Designing a minibinder for a Vibrio conjugal transfer protein

The target is a conjugal transfer protein from Vibrio, or possibly one domain of it. The site is a mostly helical surface, where a hydrophobic patch lies between a row of polar side chains and an exposed stretch of backbone.

Target sequence: MMDIDQYSHCIYQVHPTTIEQVIKNESNFRPLAINVNALPNQKPPRITQPKTKQEAIQLANYYVSLGHSVDLGLMQINSKNLAPFGVSIADMFTPCKNIHVGSSILFQAISAPSKSIQNQALRCKSPCLTTTPAVRIEDLEMGMSKST

The starting binder has 66 residues and three helices: NLTYLEVLVIVIVAVRSSGLPLDEEIARKVAEKLFKKPMTKPTSEEEREEYVDLSVEAYRRELKNQ

Co-folded model of the target and the binder:
């Protein structure tokens, strides 16, 4: 059973209880979980869940190459949201990196300026929040940077 | 379908855009309730507004239960 406390240093400024609840609902604590989103007007593909990180990466890359978006790892981070954070699909199967990106998305929703939030509510998709925190993945490994 | 993370963010954004004070625990409870029913990814402004309205209504109801 995963202990969220061992990943507390990966969480970016969101309550750990929220992160734990997201992980439970999204992947039931499975770090290699993948869901493939359907193409427009199609049923989602059925897939067998990968058993290794290498299988997970290959499966995710395959469906992205076909034009799908995929939801990746513990917090089910969508593949279209990776570029703003400078992370790869492979990174999303590393628990600490997955949690950092997912908590950063939540933090943007919680803390963005009110006028920006009003505009983004009409778009109704959190990954469309294009401004990311300045915290980089390498900063997580060395200790988190909390630039303003 | 929307993921739980996406539902939770919609709830947070909807609450804040309506001028309501954000309580993370209440937002989690609302997202849990909404996520029990499938929610498709919105493709129109009408669907987005519907999800915002559902989120705010559910949040206000949960506030009254406090």
């Amino acid at each position: 059973m995963m202990d969220i406390d061992q990943y507390s240093h990966c969480i970016y400024q969101v309550h750990p209880t929220t992160i734990e609840q997201v992980i439970k609902n999204e992947s039931n604590f499975r770090p290699l979980a993948i869901n493939v989103n359907a193409l427009p007007n199609q049923k989602p593909p059925r897939i067998t869940q990968p058993k290794t990180k290498q299988e997970a990466i290959q499966l995710a890359n395959y469906y992205v190459s076909l034009g799908h978006s995929v939801d990746l790892g513990l917090m089910q981070i969508n593949s279209k949201n990776l570029a703003p954070f400078g992370v790869s699909i492979a990174d999303m199967f590393t628990p600490c990196k997955n949690i950092h990106v997912g908590s950063s998305i939540l933090f943007q929703a919680i803390s963005a300026p009110s006028k920006s939030i009003q505009n983004q509510a009409l778009r109704c998709k959190s990954p469309c929040l294009t401004t990311t925190p300045a915290v980089r993945i390498e900063d997580l490994e060395m200790g988190m940077s909390k630039s303003t | 379908n929307l993921t739980y993370l996406e539902v939770l963010v919609i709830v947070i954004v909807a609450v804040r855009s309506s001028g309501l004070p954000l309580d993370e625990e209440i937002a989690r409870k609302v997202a849990e309730k909404l996520f029990k029913k499938p929610m498709t990814k919105p493709t129109s402004e009408e669907e987005r507004e519907e999800y915002v309205d559902l989120s705010v209504e559910a949040y206000r109801r949960e506030l009254k239960n406090q």

Every structure and binding effect described here is computed, not measured. Each round makes two mutations in the parent sequence, meaning the best design so far, so neither can be judged entirely on its own.

Round 1 makes E24Y and R28H in the binder's second helix. E24 hydrogen-bonds to the target's H15 backbone and to T18, while R28 bonds to target T18 and Q21. For this binder, the pair is predicted to hinder binding. The variant has no reliable placement on the target, perhaps because the two rings cannot reproduce those hydrogen bonds. The parent sequence stays.

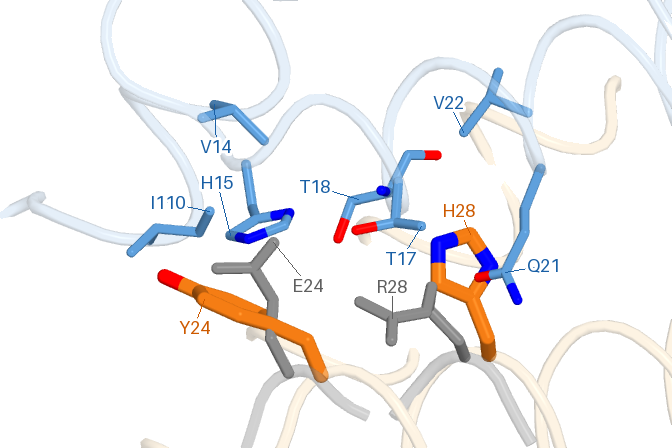
E24Y and R28H near target H15, T18 and Q21, with old side chains in gray, new ones in orange and target residues in blue. These views use one predicted model apiece and draw its polar contacts as dashes; a bond that most other predictions lack is treated as absent in the text.

Round 2 tries K41H in a loop and R48Q in the third helix. K41 grazes target N37, and R48 rests against target L122 and R123. The predicted binding outlook is likely neutral. H41 now meets target K125 and Q48 keeps L122, which suggests that neither positive charge is essential. Neither mutation is kept.

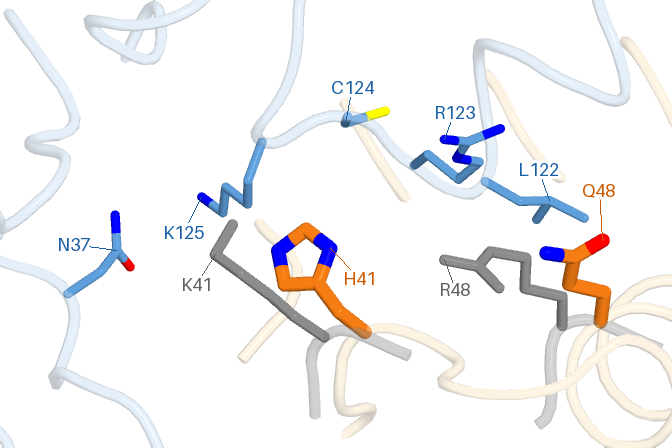
K41H and R48Q with target N37, L122, R123 and K125.

Round 3 pairs V13L in the first helix with E45Y in the third. V13 contacts target I117 and A121, while E45 only brushes target L122. Compared with the parent sequence, the variant is predicted to preserve affinity. L13 also reaches target A109 and Q120, and Y45 remains peripheral. The added contact brings no evident gain, and the parent sequence is unchanged.

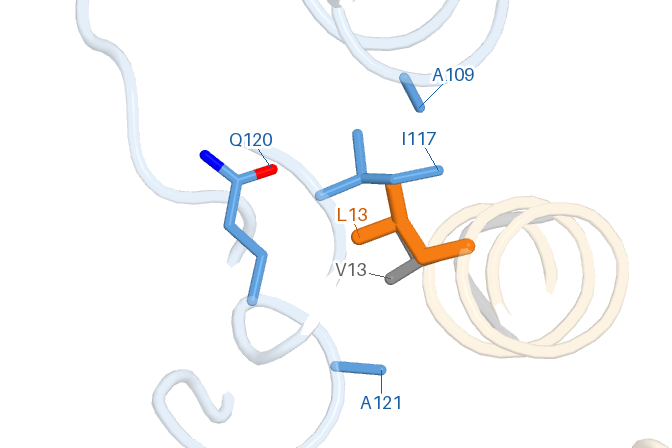
V13L among target A109, I117, Q120 and A121.

Round 4 puts V9E and R16L into the first helix. V9 sits against target A109, and R16 hydrogen-bonds to the target backbone at A109, I110 and A112. Put simply, the binder is expected to stick far less tightly, and the pair is dropped. No dependable bound structure emerges. Leucine's side chain cannot donate hydrogen bonds, and glutamate brings charge to a nonpolar contact, so either could be responsible.

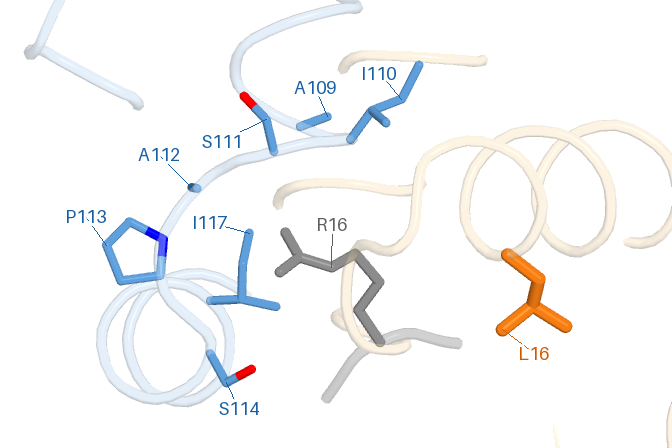
R16L, laid onto the parent's pose, beside target A109, I110, A112 and I117.

Round 5 combines L22I, in the loop after the first helix, with E24H. Both original residues touch target I110, and E24 also bonds to target H15 and T18. Introduced into this binder, the pair is a large predicted setback and is discarded. The modelled complex is too uncertain to read. Losing the glutamate is a plausible cause, though isoleucine's different branching may also fit poorly.

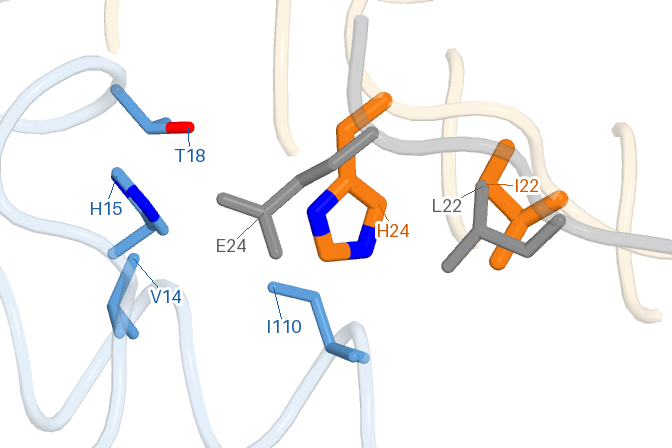
L22I and E24H near target H15, T18 and I110.

Round 6 makes L5E and E24Q. In the first helix, L5 nestles against target V22 and L106, while E24 holds the target's H15 backbone. The bottom line is much poorer predicted binding, so the parent sequence stands. There is no trustworthy docking to inspect, but burying a carboxylate between hydrophobic side chains is probably costly, and neutral glutamine may be a weaker hydrogen-bond acceptor than glutamate.

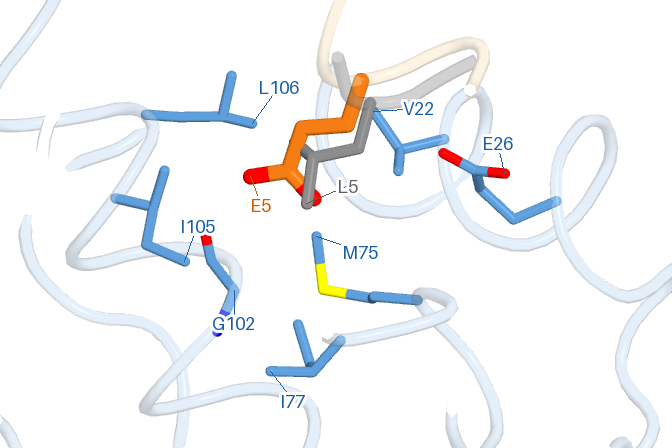
L5E with target V22, E26 and L106.

Round 7 tests L8Y in the first helix and F35H in the second. L8 leans on target L106, and F35 just reaches target N25. For this binder, the mutations are predicted to hinder binding, and they are not kept. Y8 retains L106 and adds target T18, H35 makes no lasting contact, and binder E24 loses its hydrogen bond to T18. The larger tyrosine may be crowding the neighboring polar network.

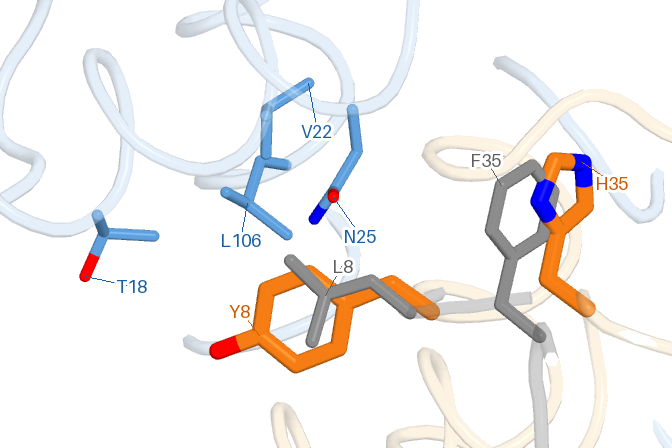
L8Y and F35H with target T18, V22, N25 and L106.

Round 8 introduces L5K and E24T, replacing the leucine that meets target V22 and L106 and the glutamate that bonds to target H15 and T18. The predicted outlook is strongly negative, and the pair is set aside. No convincing bound arrangement appears. Position 5 may dislike charge of either sign, although both charged variants also lack E24, whose reach threonine cannot match.

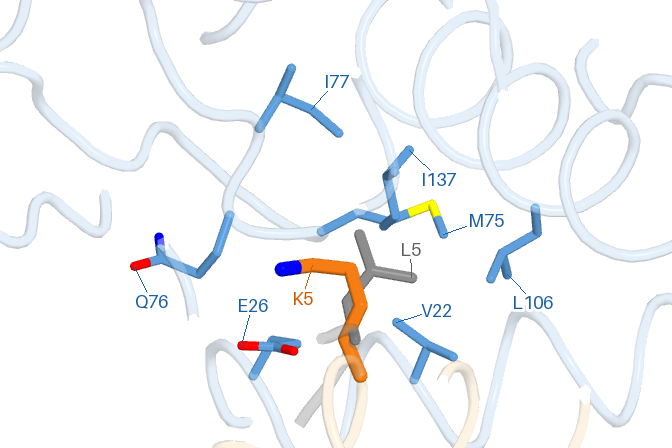
L5K with target V22, E26, M75 and L106.

Round 9 makes V13I and R16A. Both original side chains touch target I117, and R16 also grips the backbone around target I110. Compared with the parent sequence, which is retained, the variant is predicted to reduce affinity sharply. Its position on the target is unresolved. Since leucine was tolerated at position 13, the loss of arginine's hydrogen bonds is the likelier cause.

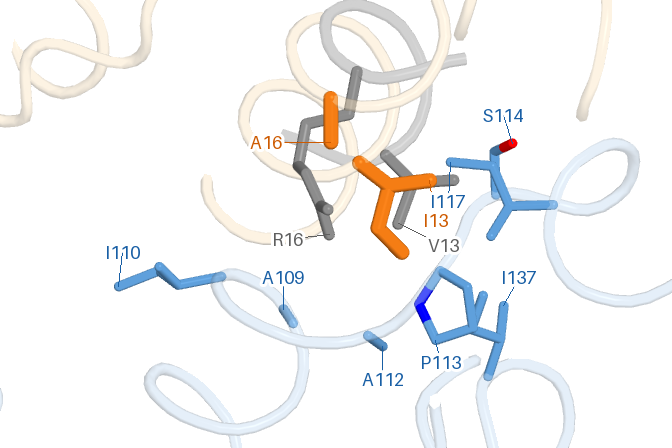
V13I and R16A near target A109, I110, A112 and I117.

Round 10 brings Y4F to the first helix and E32Q to the second. Y4 lies across target V22, N25 and E26 and hydrogen-bonds to Q21, while E32 bonds to target N25. Put simply, the binder is expected to stick much more tightly, and this variant becomes the parent sequence.

The binder shifts, and its V13 leaves target I117. F4 keeps the ring's contacts and now rests against Q21, while Q32 bonds to both Q21 and N25. The mutations may cooperate, with glutamine's amide taking over the polar partner that the tyrosine hydroxyl gives up.

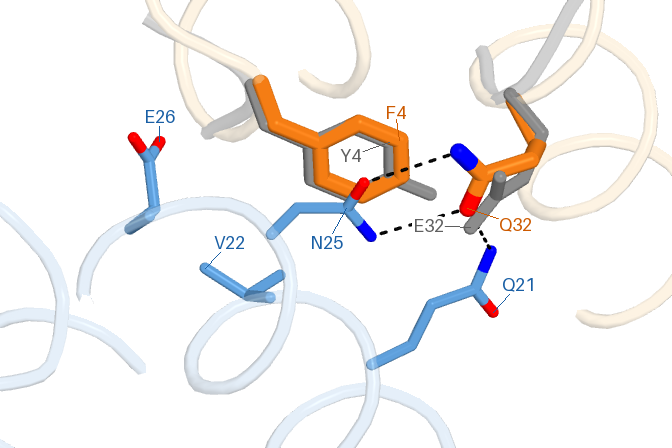
Y4F and E32Q facing target Q21, V22, N25 and E26.

Round 11 tries F4V and E49Y. F4 spans target Q21, V22, N25 and E26, whereas E49, in the third helix, has no regular partner. Introduced into this binder, the pair is a major predicted setback and is dropped. The binder moves, V4 misses Q21 and V22, and binder Q32 loses its bond to N25, although Y49 gains target K125. Valine seems too small to cover the surface that the ring did.

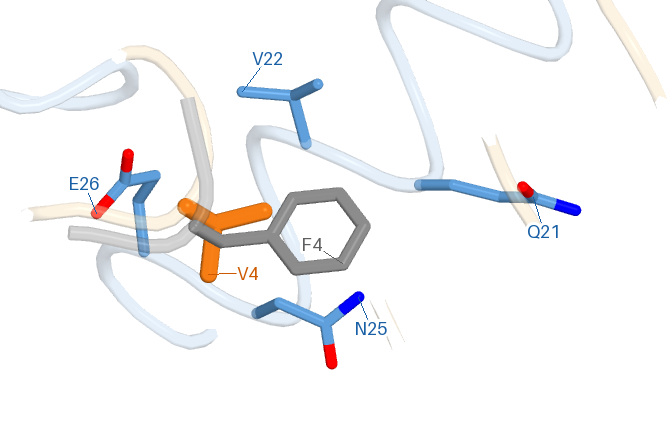
F4V facing target Q21, V22, N25 and E26.

Round 12 makes I12A and R16K in the first helix. I12 covers target A109 and I110, and R16 bonds to their backbone and that of A112. The bottom line is poorer predicted binding, so neither is kept. In a shifted complex, A12 falls out of contact and K16 bonds to I110 and A112 but not A109. Lost hydrophobic cover and reduced hydrogen bonding could both contribute.

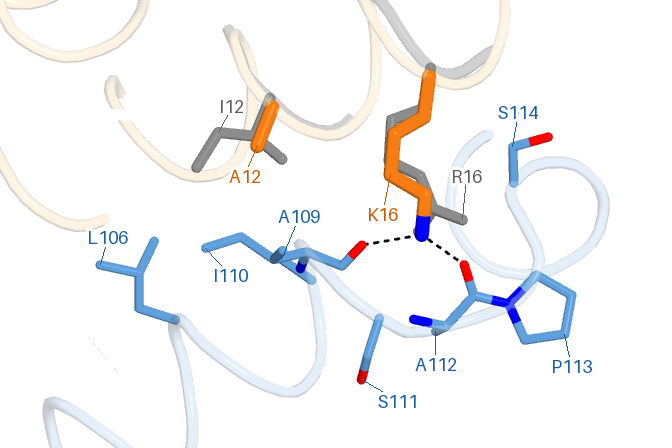
I12A and R16K with target A109, I110 and A112.

Round 13 tests L22A and E49A. The loop residue L22 presses against target I110, while E49 has no consistent contact. For this binder, the pair is predicted to hinder binding greatly, and the parent sequence stays. Neither alanine engages the target. Binder E24 picks up contact with I110, but probably cannot replace the leucine's nonpolar surface.

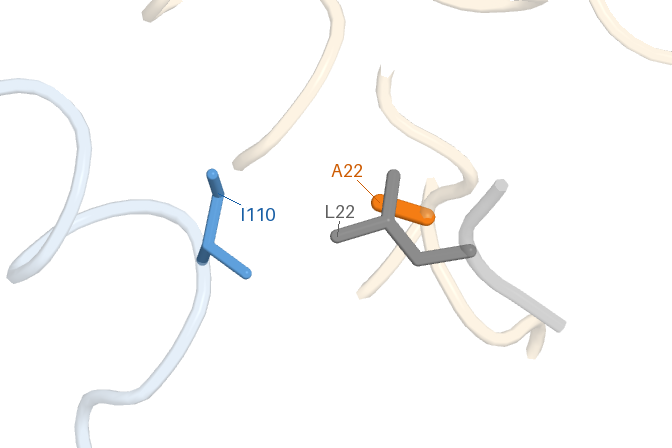
L22A beside target I110.

Round 14 places V7I and I10G in the first helix, where neither residue touches the target consistently in the current parent sequence. The predicted binding outlook is likely positive, and both mutations are carried forward. The binder repositions, with I7 and G10 each skimming target M144. Such faint contacts do not explain the gain. Glycine usually destabilizes a helix, but removing bulk here might let the target settle differently.

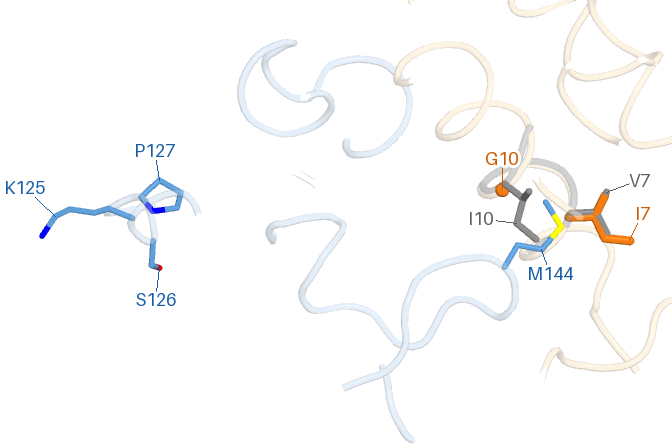
V7I and I10G near target K125, S126, P127 and M144.

Round 15 pairs R16K with A58L. R16 bonds to the target backbone and lies against target I110 and I117, while A58, in the third helix, has no stable contact. Compared with the parent sequence, the variant is predicted to reduce affinity and is not adopted. K16 keeps the backbone bonds but loses the packing against I110. Binder L5 and V9 also slip off target V22 and A109, respectively, suggesting a less snugly seated first helix.

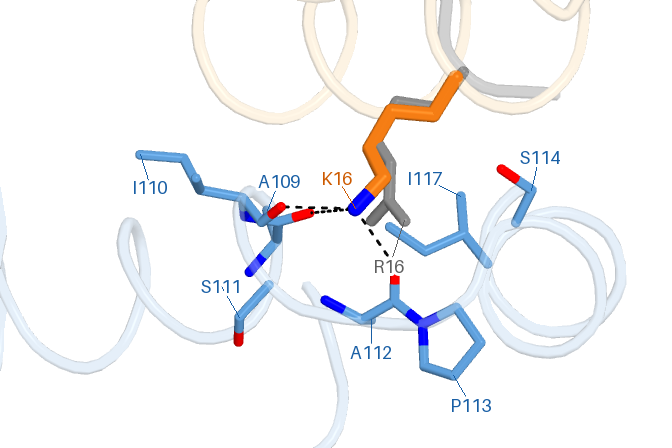
R16K with target A109, I110, A112 and I117.

Round 16 combines R16K with D23S. R16 holds the backbone of target A109, I110 and A112, and the loop residue D23 has no steady partner. Put simply, the binder is expected to stick less tightly, so the parent sequence remains. Despite a shift, K16 keeps arginine's partners and adds a backbone hydrogen bond with target S114, while S23 stays unengaged. These contacts do not account for the loss, but the same outcome with three different companion mutations suggests that arginine's broad, flat tip suits this spot better than lysine's amine.

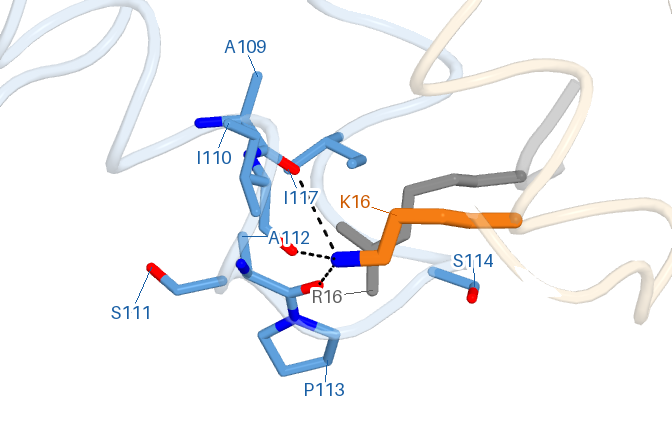
R16K with target A109, I110, A112 and S114.

Round 17 makes G10L and R28S. G10 lightly touches target M144, while R28 runs along target T17, T18 and Q21, bonding to the latter two. Introduced into this binder, the pair is a severe predicted setback and is rejected. L10 finds no lasting contact, S28 only grazes T18, and binder F4 loses Q21. Serine is probably too short to do arginine's job, though renewed bulk at position 10 may add to the cost.

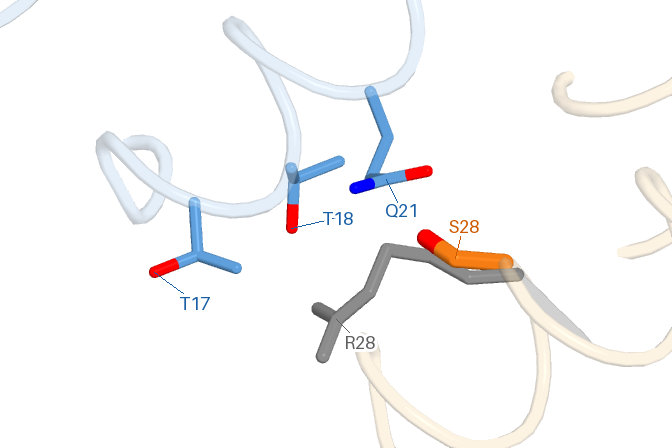
R28S facing target T17, T18 and Q21.

Round 18 tries E6V and E24Q. E6, in the first helix, rests against target M142, and E24 bonds to target H15 and T18. The bottom line is much poorer predicted binding, and neither mutation is kept. As with every variant lacking E24, no reliable complex emerges. That pattern points to the carboxylate, although E24 is never changed alone.

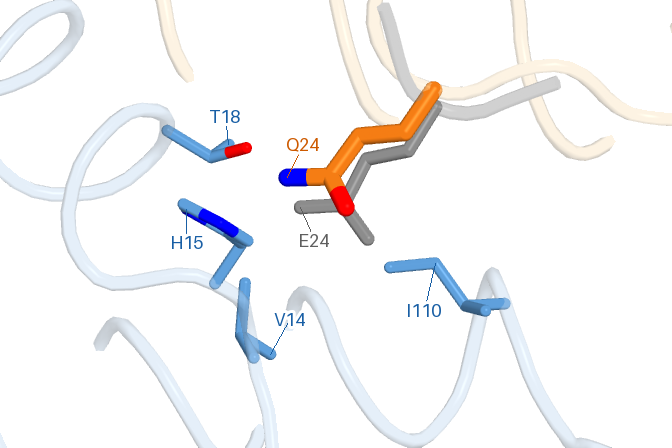
E24Q, laid onto the parent's pose, near target V14, H15, T18 and I110.

The best design overall comes from round 14. It carries Y4F, V7I, I10G and E32Q, has a confidently modelled interface, and is predicted to bind far better than the starting binder.

Final sequence: NLTFLEILVGVIVAVRSSGLPLDEEIARKVAQKLFKKPMTKPTSEEEREEYVDLSVEAYRRELKNQ

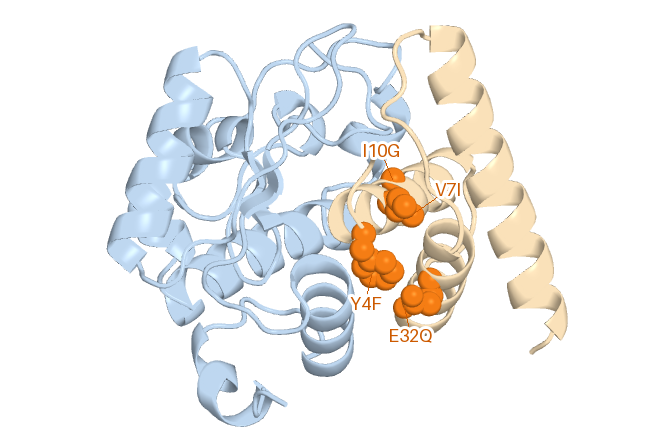
The final complex, with the target in pale blue, the binder in pale orange and side chains that differ from the start as orange spheres.

Against this target, the predictions favor a nonpolar helix face with hydrogen bonds on either side. Binder L5, L8, V9 and I12, joined by L22, cover the target's V22, L106, A109 and I110. On one side, arginine at position 16 holds the backbone of target A109, I110 and A112. On the other, glutamate at 24, arginine at 28 and glutamine at 32 bond along target H15, T18, Q21 and N25, beside a phenylalanine at 4. Isoleucine at 7 with glycine at 10 is also favored, for less clear reasons.

As far as paired mutations can show, the predictions argue against charge at binder positions 5 and 9, tyrosine at 8, smaller side chains at 4, 12, 22 and 28, and even conservative swaps such as R16K and E24Q. Positions 13, 41, 45 and 48 appear more forgiving, at least in the starting binder.